# Side-chain requirements at a nanobody–cupin interface

The site considered here poses a problem of mixed chemistry. Aromatic rings and prolines, which offer nonpolar surface, lie among acidic and basic side chains that are costly to bury without a polar partner. The target is a quercetin dioxygenase-like cupin family protein from Actinomycetes, and the binder is a 120-residue nanobody. All structures are modeled, and every effect on binding is a prediction drawn from them, not a measurement.

Target sequence: MPEIPKLTHVVIDTVETSDIAPGIVRRGLPGGALAARAFDFAPGTTWPEPDHHATDELIYVAEGELLDNGQTFPAGSFLHYHPGSVHQPGTRTGTRILVFSLPHPTPAT

Starting nanobody: QVQLVETGGGLVQAGGSLRLSCAASGNILSKYSMGWFRQAPGKQRELVAAITRRGTTNYADSVKGRFTISRDNTKGSVYLQMNSLKPEDTAVYYCAAITISLSEPLEEYWGRGTQVTVSS

Predicted starting complex, target first:
């Protein structure tokens, strides 16, 4: 008998938004054990304060550009922020970024 | 358990002022960023002001220079001072506690809301 694929499909634009700050909205995406989300930044916005994180953070710049740590990252950029990084992303012209969080592997003892 | 209770709404004439208060139960102010949202009839809810745990504030363009958000960690309260009120500021105003993190799961808690009506 054929098996039905276990798939969750969303169109990102249809996902309910949560307002994080003026001009910044978040959409939760399906990721299973991984945390997956999209953020839309309106032109001229910046994350409200430096973001500290203890785990790996993967960012894909899907649209526009991301300004972070004095650098500009165009659409198509894939960023790996290592554990303990501090950054405060923003944009001049607007951006959509996809963010994925990966837990650190536990060292073998 | 997290509970948020808004007070200070009412009827005010255009050009007037109101101060909204949000009493937060538990130790919520130490854990979350706080925001004021508003929703006018037939419109989507919008964020008008936010304040982080560290005290950084952000405002919607429509209220900049007129509204001021503040917090009092000792009283467990968040305030919205609204000056130079306009009829378009008429809405139900909600206090919310939210997680601001690129990496952590979103947590949101909402109050019941308080009505602000600005007459011309």
């Amino acid at each position: 008998m054929p098996e039905i694929p276990k798939l969750t499909h969303v169109v990102i634009d249809t996902v309910e938004t949560s307002d994080i700050a003026p001009g910044i909205v978040r959409r939760g995406l399906p990721g299973g054990a991984l945390a997956a989300r999209a953020f839309d930044f309106a032109p001229g916005t910046t994350w409200p304060e430096p973001d500290h994180h203890a785990t790996d953070e993967l960012i894909y710049v899907a649209e526009g550009e991301l300004l972070d740590n004095g650098q500009t990252f165009p659409a198509g950029s894939f960023l790996h922020y290592h554990p303990g990084s501090v950054h405060q992303p923003g944009t001049r012209t607007g951006t959509r970024i996809l963010v994925f969080s990966l837990p650190h592997p536990t060292p073998a003892t | 358990q997290v509970q948020l209770v808004e007070t200070g709404g009412g009827l005010v004439q255009a050009g007037g002022s109101l101060r909204l208060s949000c009493a937060a139960s538990g130790n919520i102010l130490s854990k979350y960023s706080m925001g004021w949202f508003r929703q006018a009839p037939g419109k989507q809810r919008e964020l008008v002001a936010a304040i982080t745990r560290r005290g950084t504030t952000n405002y919607a363009d429509s209220v900049k220079g007129r509204f001021t958000i503040s917090r009092d960690n000792t009283k467990g309260s968040v305030y919205l001072q609204m000056n130079s009120l306009k009829p378009e500021d008429t809405a139900v105003y909600y206090c919310a506690a939210i997680t601001i993190s690129l990496s952590e799961p979103l947590e949101e808690y909402w109050g019941r809301g308080t009505q602000v009506t600005v007459s011309s």

Residues are numbered sequentially along each chain, without an antibody numbering scheme. Each variant is built from and compared with the current lead, the best design up to that point.

## The CDR3 tip and its surroundings

The first variant carries arginine in place of the nanobody's Ser101, glutamate in place of Leu102 and threonine in place of Ser103. Together, these substitutions appear to disfavor binding. In the starting design, Leu102 packs against target Phe39, Trp47, Asp51, Glu57 and Pro89, while Ser103 hydrogen-bonds to target Glu57. The variant has no reliable pose. A carboxylate between two target acids is a plausible liability, though it is not tested separately.

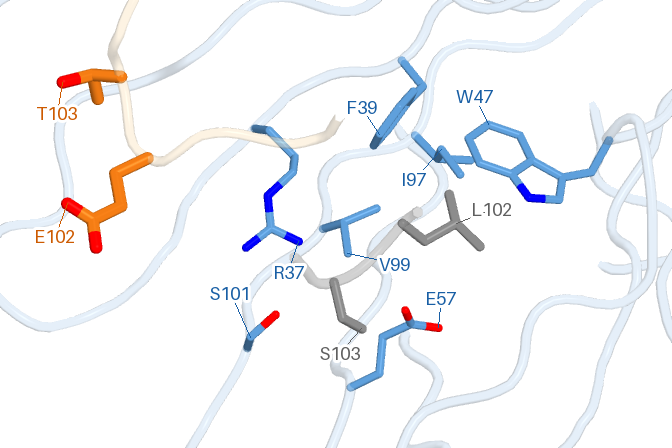
Glu102 and Thr103 laid onto the lead's pose near target Arg37, Phe39, Trp47 and Glu57, with old side chains gray, new ones orange and target residues blue. Throughout, dashed lines are the polar contacts of just the one model drawn; the description keeps to bonds found in a majority of the models.

Serine in place of Arg54 and phenylalanine in place of Tyr59, both in CDR2, with alanine in place of Ile100 in CDR3, likely disfavor complex formation. The first two residues only graze the target, whereas Ile100 rests on its Ile20, Trp47 and Pro48. No dependable pose emerges, but alanine would presumably leave that nonpolar patch underfilled.

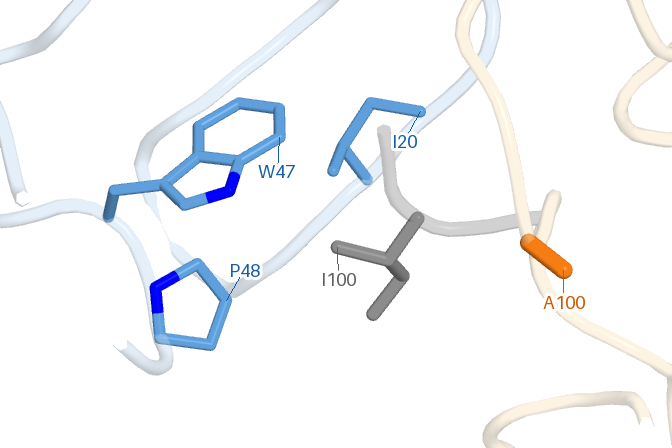
Ala100 laid onto the lead's pose beside target Ile20, Trp47 and Pro48.

With phenylalanine in place of Ile98 and proline in place of Ser103, predicted binding is reduced. Ile98 makes little contact, but Ser103 forms backbone hydrogen bonds with target Arg37 and Ser101 besides its bond to Glu57. Proline has neither a hydroxyl nor an amide hydrogen, which may explain why the complex cannot be modeled with confidence.

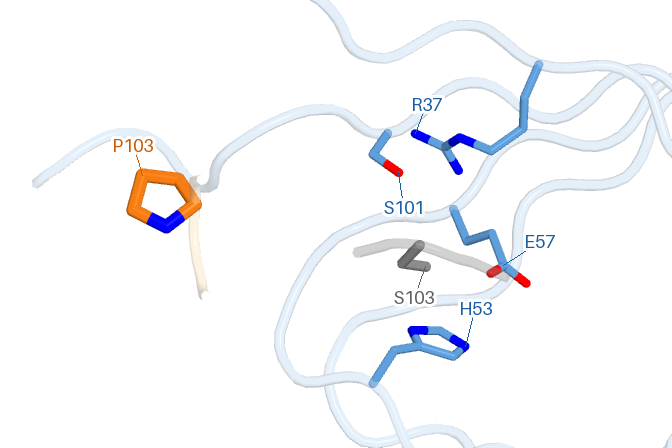
Pro103 laid onto the lead's pose near target Arg37, Glu57 and Ser101.

Methionine in place of the nanobody's Ser101, valine in place of Leu102 and arginine in place of Ser103 are predicted to destabilize the complex. The pose is again uncertain. Valine has less reach than leucine toward the target's aromatic rings, and arginine may crowd the space that serine occupies beside target Arg37.

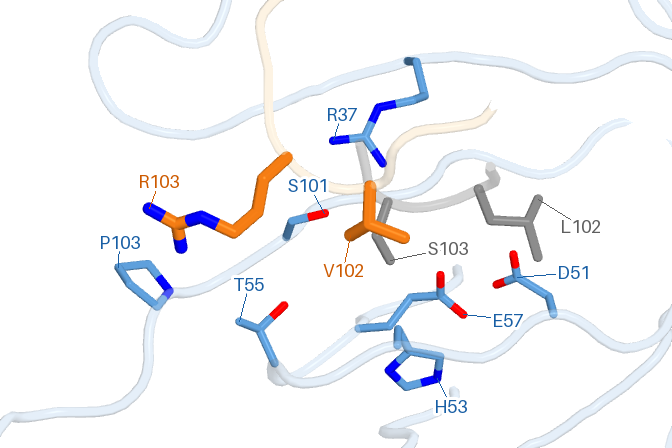
Val102 and Arg103 laid onto the lead's pose near target Arg37, Asp51 and Glu57.

Glycine in place of Glu104 is a predicted gain for binding. The glutamate has no persistent contact, and glycine only brushes target Arg26 and Arg37, so contacts explain little. Added backbone freedom may help CDR3 settle. This variant becomes the current lead.

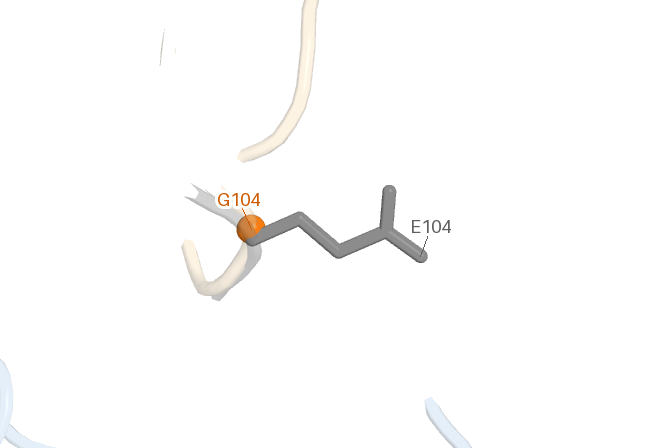
Glycine in place of Glu104, with no target residue close enough to be drawn.

## CDR2 and the approach to the CDR3 tip

Valine in place of Asn58, serine in place of Thr99 and leucine in place of Ile100 appear jointly to be binding-neutral. Val58 adds target Pro48 to the existing Pro22 contact, Leu100 adds target Trp47, and Ser99 remains peripheral. New hydrogen bonds form elsewhere, while framework Leu47 loses its contact with target Asp19. The extra contacts bring no net benefit, and the lead is retained.

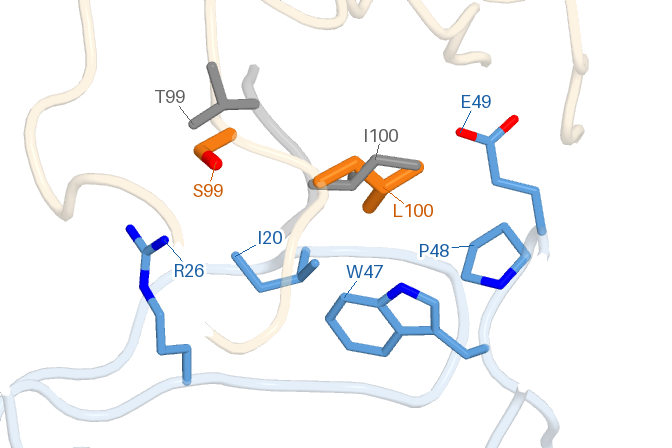
Leu100 and Ser99 near target Ile20, Arg26, Trp47 and Pro48.

Serine in place of Arg53, with leucine in place of Ile100, likely favors complex formation. Position 53 only skims target Glu49 before and after. Leu100 keeps target Pro48 but trades Ile20 for Trp47, and the nanobody's Glu108 regains a hydrogen bond to target Ser18. Leucine's more distant branch point may suit the indole ring, although neither substitution is isolated. Both pass into the current lead.

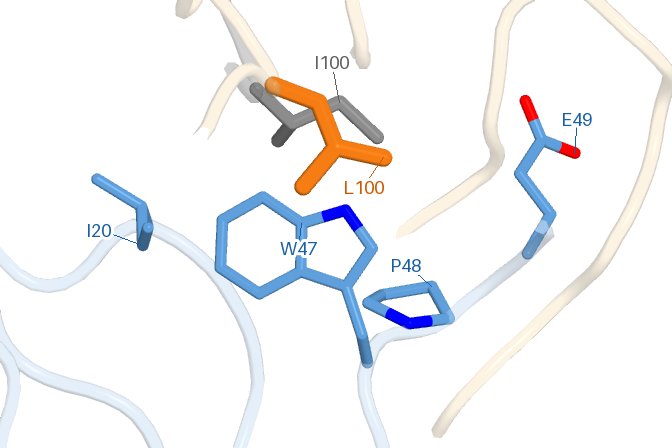
Leu100 beside target Ile20, Trp47, Pro48 and Glu49.

After proline in place of the nanobody's Thr57, predicted binding is essentially unchanged. Neither residue engages the target steadily, and CDR2 seems to tolerate the constrained backbone. The lead keeps threonine.

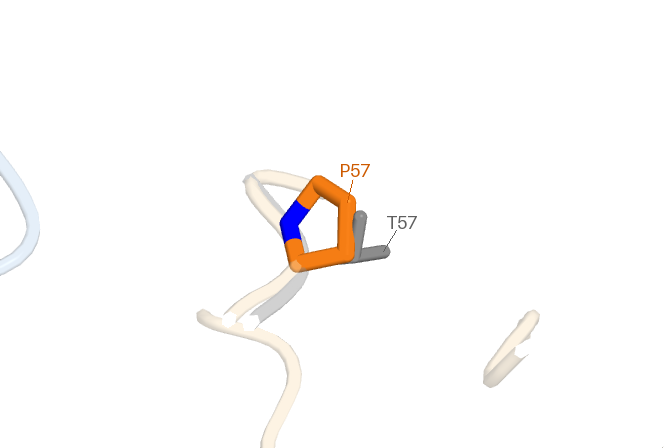
Proline in place of Thr57, with no target residue near enough to be shown.

Threonine in place of Ala50, proline in place of Thr57 and arginine in place of Glu108 are computed to destabilize the complex. Thr50 firms up a marginal contact with target Pro22, Pro57 stays clear, and Arg108 preserves the hydrogen bond to target Ser18. The nanobody's Pro105 also gains target His104. These contacts do not account for the decline.

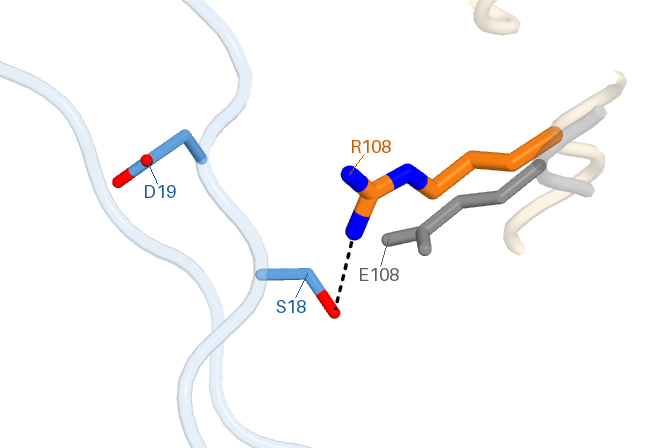
Arg108 beside target Ser18 and Asp19.

Tyrosine in place of Thr52, phenylalanine in place of Tyr59 and tryptophan in place of Leu102 amount to a large predicted loss for binding. No credible pose remains. Thr52 normally hydrogen-bonds to target Glu49, and Leu102 is enclosed by target Phe39, Trp47, Asp51 and Pro89. A bulky ring could disrupt either arrangement, whereas position 59 is peripheral.

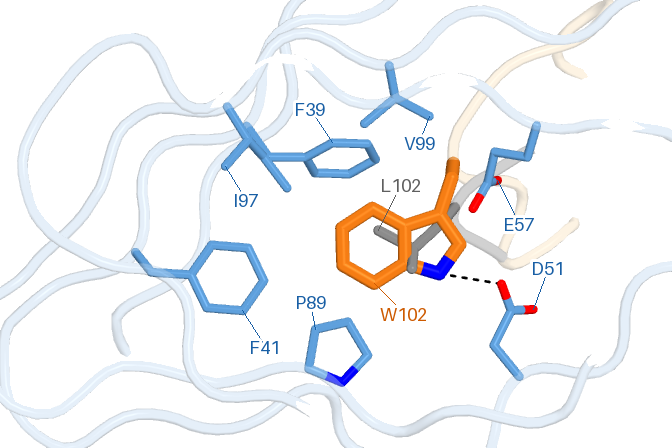
Trp102 among target Phe39, Phe41, Asp51, Glu57 and Pro89.

Glycine in place of Ala50, valine in place of Thr56 and phenylalanine in place of Leu100 appear to disfavor binding strongly. The pose is unresolved. Valine lacks the hydroxyl through which Thr56 bonds to target Glu49, glycine offers less surface to target Pro22, and phenylalanine may fit poorly against target Trp47 and Pro48. Their contributions cannot be separated here.

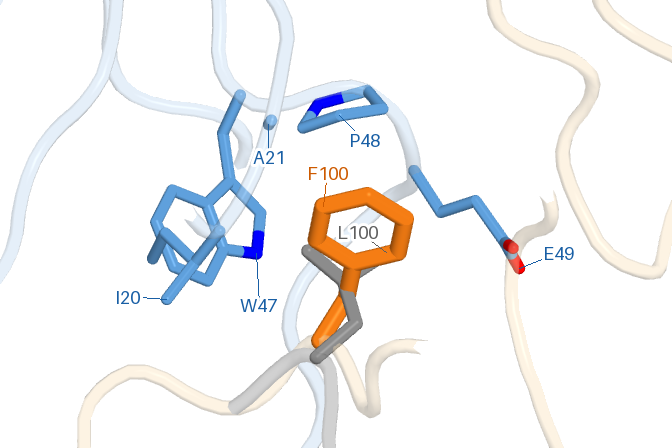
Phe100 near target Ile20, Trp47, Pro48 and Glu49.

## The flanks of the interface

Arginine in place of Glu108, by itself, likely disfavors complex formation by a wide margin. Glutamate hydrogen-bonds to target Ser18, and the variant yields no trustworthy pose. Charge reversal may matter, but arginine retained that bond in the earlier combination, so the position does not simply exclude it.

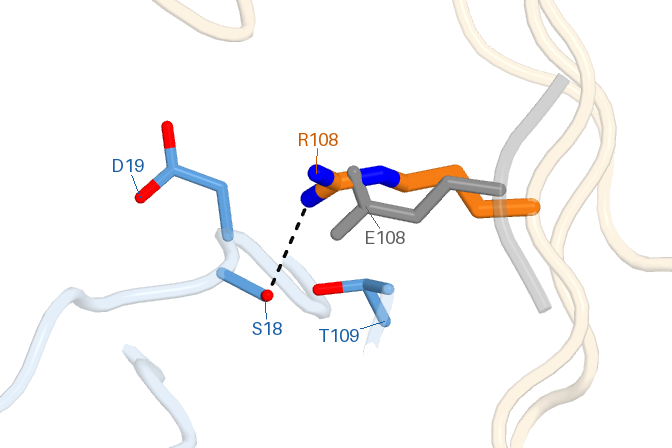
Arg108 near target Ser18, Asp19 and Thr109.

With only valine in place of Asn58, predicted binding falls sharply. Valine again reaches both target Pro22 and Pro48, but CDR3 contacts shift. The backbone bond to target Arg37 passes from Ser103 to Gly104, Leu106 meets that arginine, and Glu108 forms a salt bridge with target Arg26. Nothing here clearly explains so large a drop, especially as Val58 was tolerated in combination.

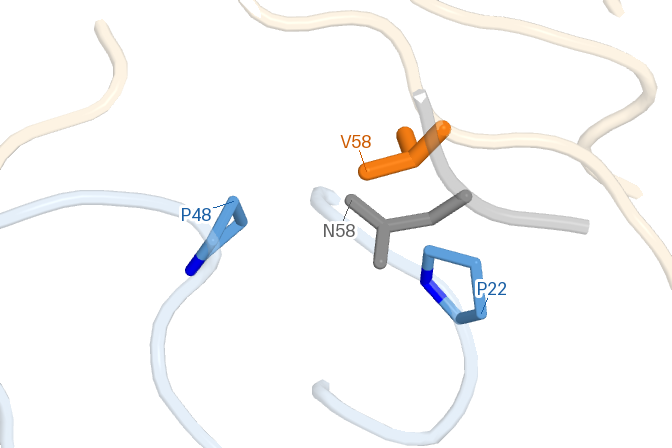
Val58 beside target Pro22 and Pro48.

Phenylalanine in place of Leu100, now alone, is predicted to destabilize the complex severely. Leucine packs against target Trp47 and Pro48, while the aromatic variant cannot be placed reliably. This substitution may have sufficed to spoil the earlier combination containing it, and suggests that the patch prefers a branched aliphatic group to a rigid ring.

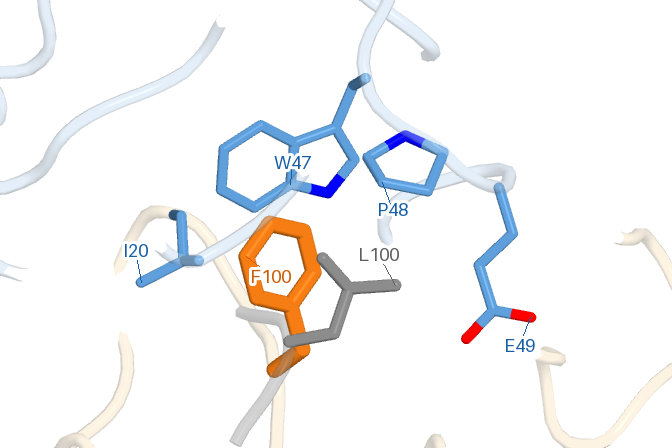
Phe100 beside target Ile20, Trp47 and Pro48.

Glycine in place of Leu106 is a major predicted loss for binding. Leucine lies against target Arg26, whose methylene groups offer nonpolar surface despite the terminal charge. Glycine removes that packing and may also loosen CDR3, consistent with the absence of a well-defined pose.

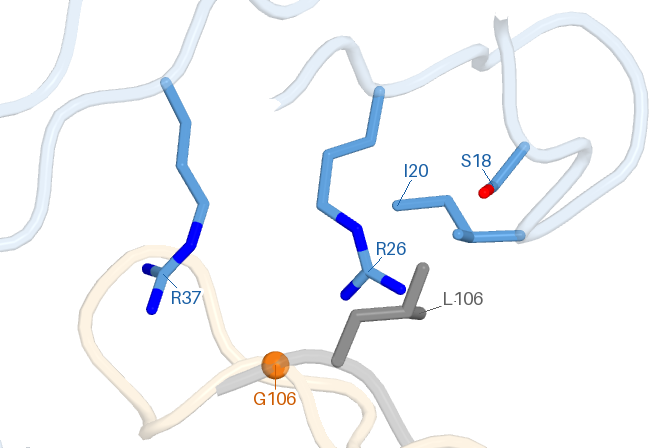
Gly106 near target Ser18, Ile20, Arg26 and Arg37.

Glutamate in place of Ser103, with threonine in place of Leu106, appears highly unfavorable for binding. The model settles on no pose. Glutamate would bring a negative charge to target Glu57 where serine supplies a hydrogen bond, and threonine would cover less of target Arg26. Either could be responsible.

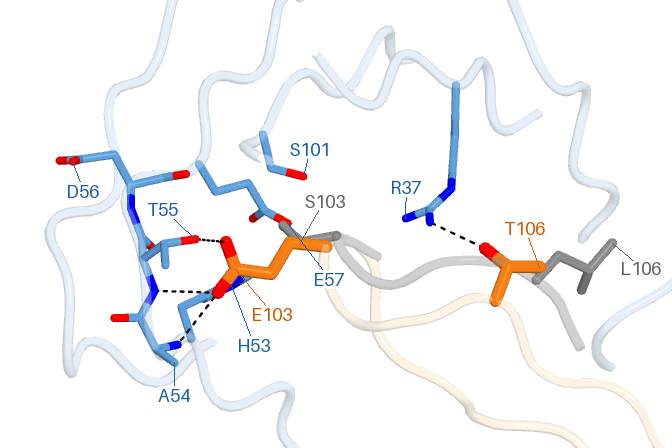
Glu103 and Thr106, with target Arg37, Asp56, Glu57 and Ser101.

Tyrosine in place of Arg54 likely disfavors complex formation to a large degree. In the current lead, this CDR2 arginine lies against target Glu49. The variant's pose is indeterminate, but exchanging a flexible cation for a neutral ring plausibly sacrifices attraction to the acid.

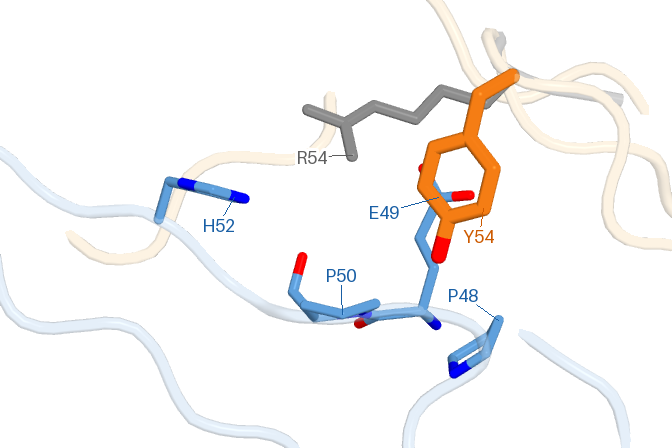
Tyr54 laid onto the lead's pose near target Pro48, Glu49, Pro50 and His52.

After threonine in place of Ala50, valine in place of Asn58 and arginine in place of Glu108, predicted binding improves. Thr50 packs on target Pro22, Val58 spans Pro22 and Pro48, and Thr56 gains packing against Glu49. Arg108 rests on target Ser18 without the former hydrogen bond. Val58 and Arg108 each fared badly alone, and Thr50 with Arg108 fell short alongside Pro57, so the benefit seems to belong to the combination. Fuller coverage of the prolines may contribute. All three enter the current lead.

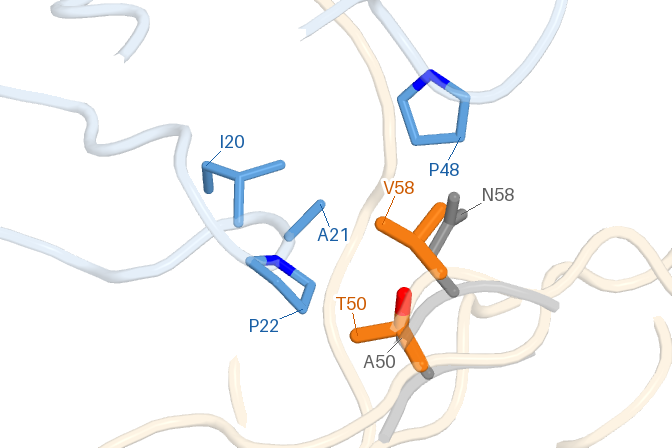
Val58 and Thr50 near target Ile20, Ala21, Pro22 and Pro48.

Lysine in place of Arg54, serine in place of Val58 and threonine in place of Arg108 are expected to destabilize the complex. Lysine preserves the contact with target Glu49, but Ser58 keeps only Pro22 of the two target prolines, and Thr108 no longer holds target Ser18. The shorter side chains at 58 and 108 are plausible causes, and the lead stands.

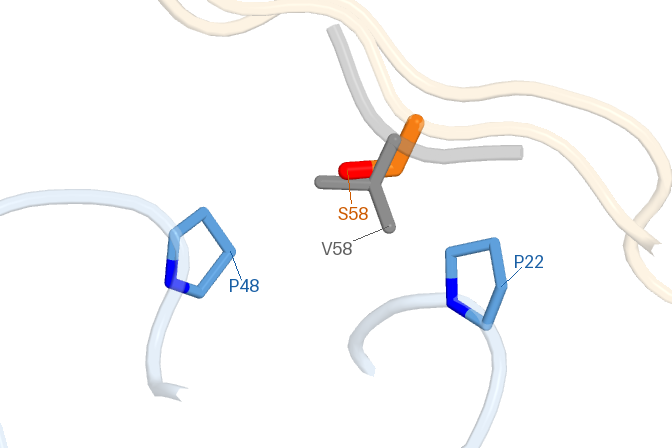
Ser58 beside target Pro22 and Pro48.

## What the target asks of a binder

The best design overall carries Thr50, Ser53, Val58, Leu100, Gly104 and Arg108. It is predicted to bind far better than the starting nanobody, with moderate confidence in the modeled interface.

Final nanobody: QVQLVETGGGLVQAGGSLRLSCAASGNILSKYSMGWFRQAPGKQRELVATITSRGTTVYADSVKGRFTISRDNTKGSVYLQMNSLKPEDTAVYYCAAITLSLSGPLERYWGRGTQVTVSS

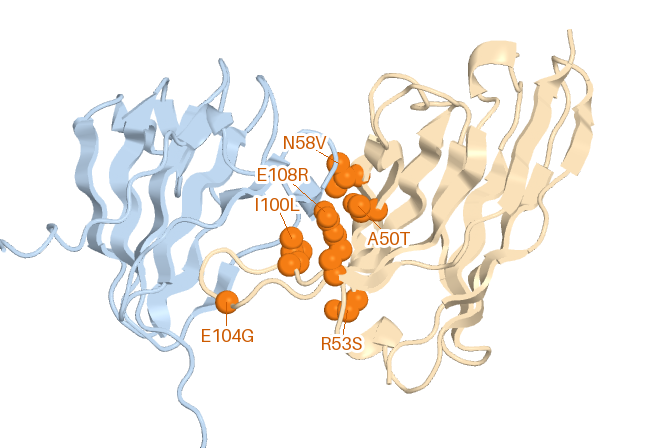
The final complex, with the target pale blue, the nanobody pale orange and side chains that differ from the start as orange spheres.

The predictions favor an interface centered on CDR3. Leu102 fills the space bounded by target Phe39, Trp47 and Pro89, Ser103 offers a small hydroxyl to target Glu57, and the backbone of residues 102–104 hydrogen-bonds to target Arg37. Every variant altering position 102 or 103 fares worse, although always with other substitutions present. On either side, the models favor aliphatic packing, with Leu100 on target Trp47 and Pro48 and Leu106 on target Arg26, and they prefer glycine to glutamate at 104.

In CDR2, the predictions favor surrounding target Glu49 with the hydroxyls of Thr52 and Thr56 and the cation of Arg54. The compact, branched Thr50 and Val58 cover target Pro22, next to framework Phe37 and Leu47 on the target's Asp19–Pro22 stretch. They are favored as a set with Arg108 against target Ser18.

The predictions argue against aromatic rings at 54 and 100, against stripping the side chain from 106, and against introducing Val58 or Arg108 alone. More tentatively, they discourage charged or bulky residues at 102 and 103.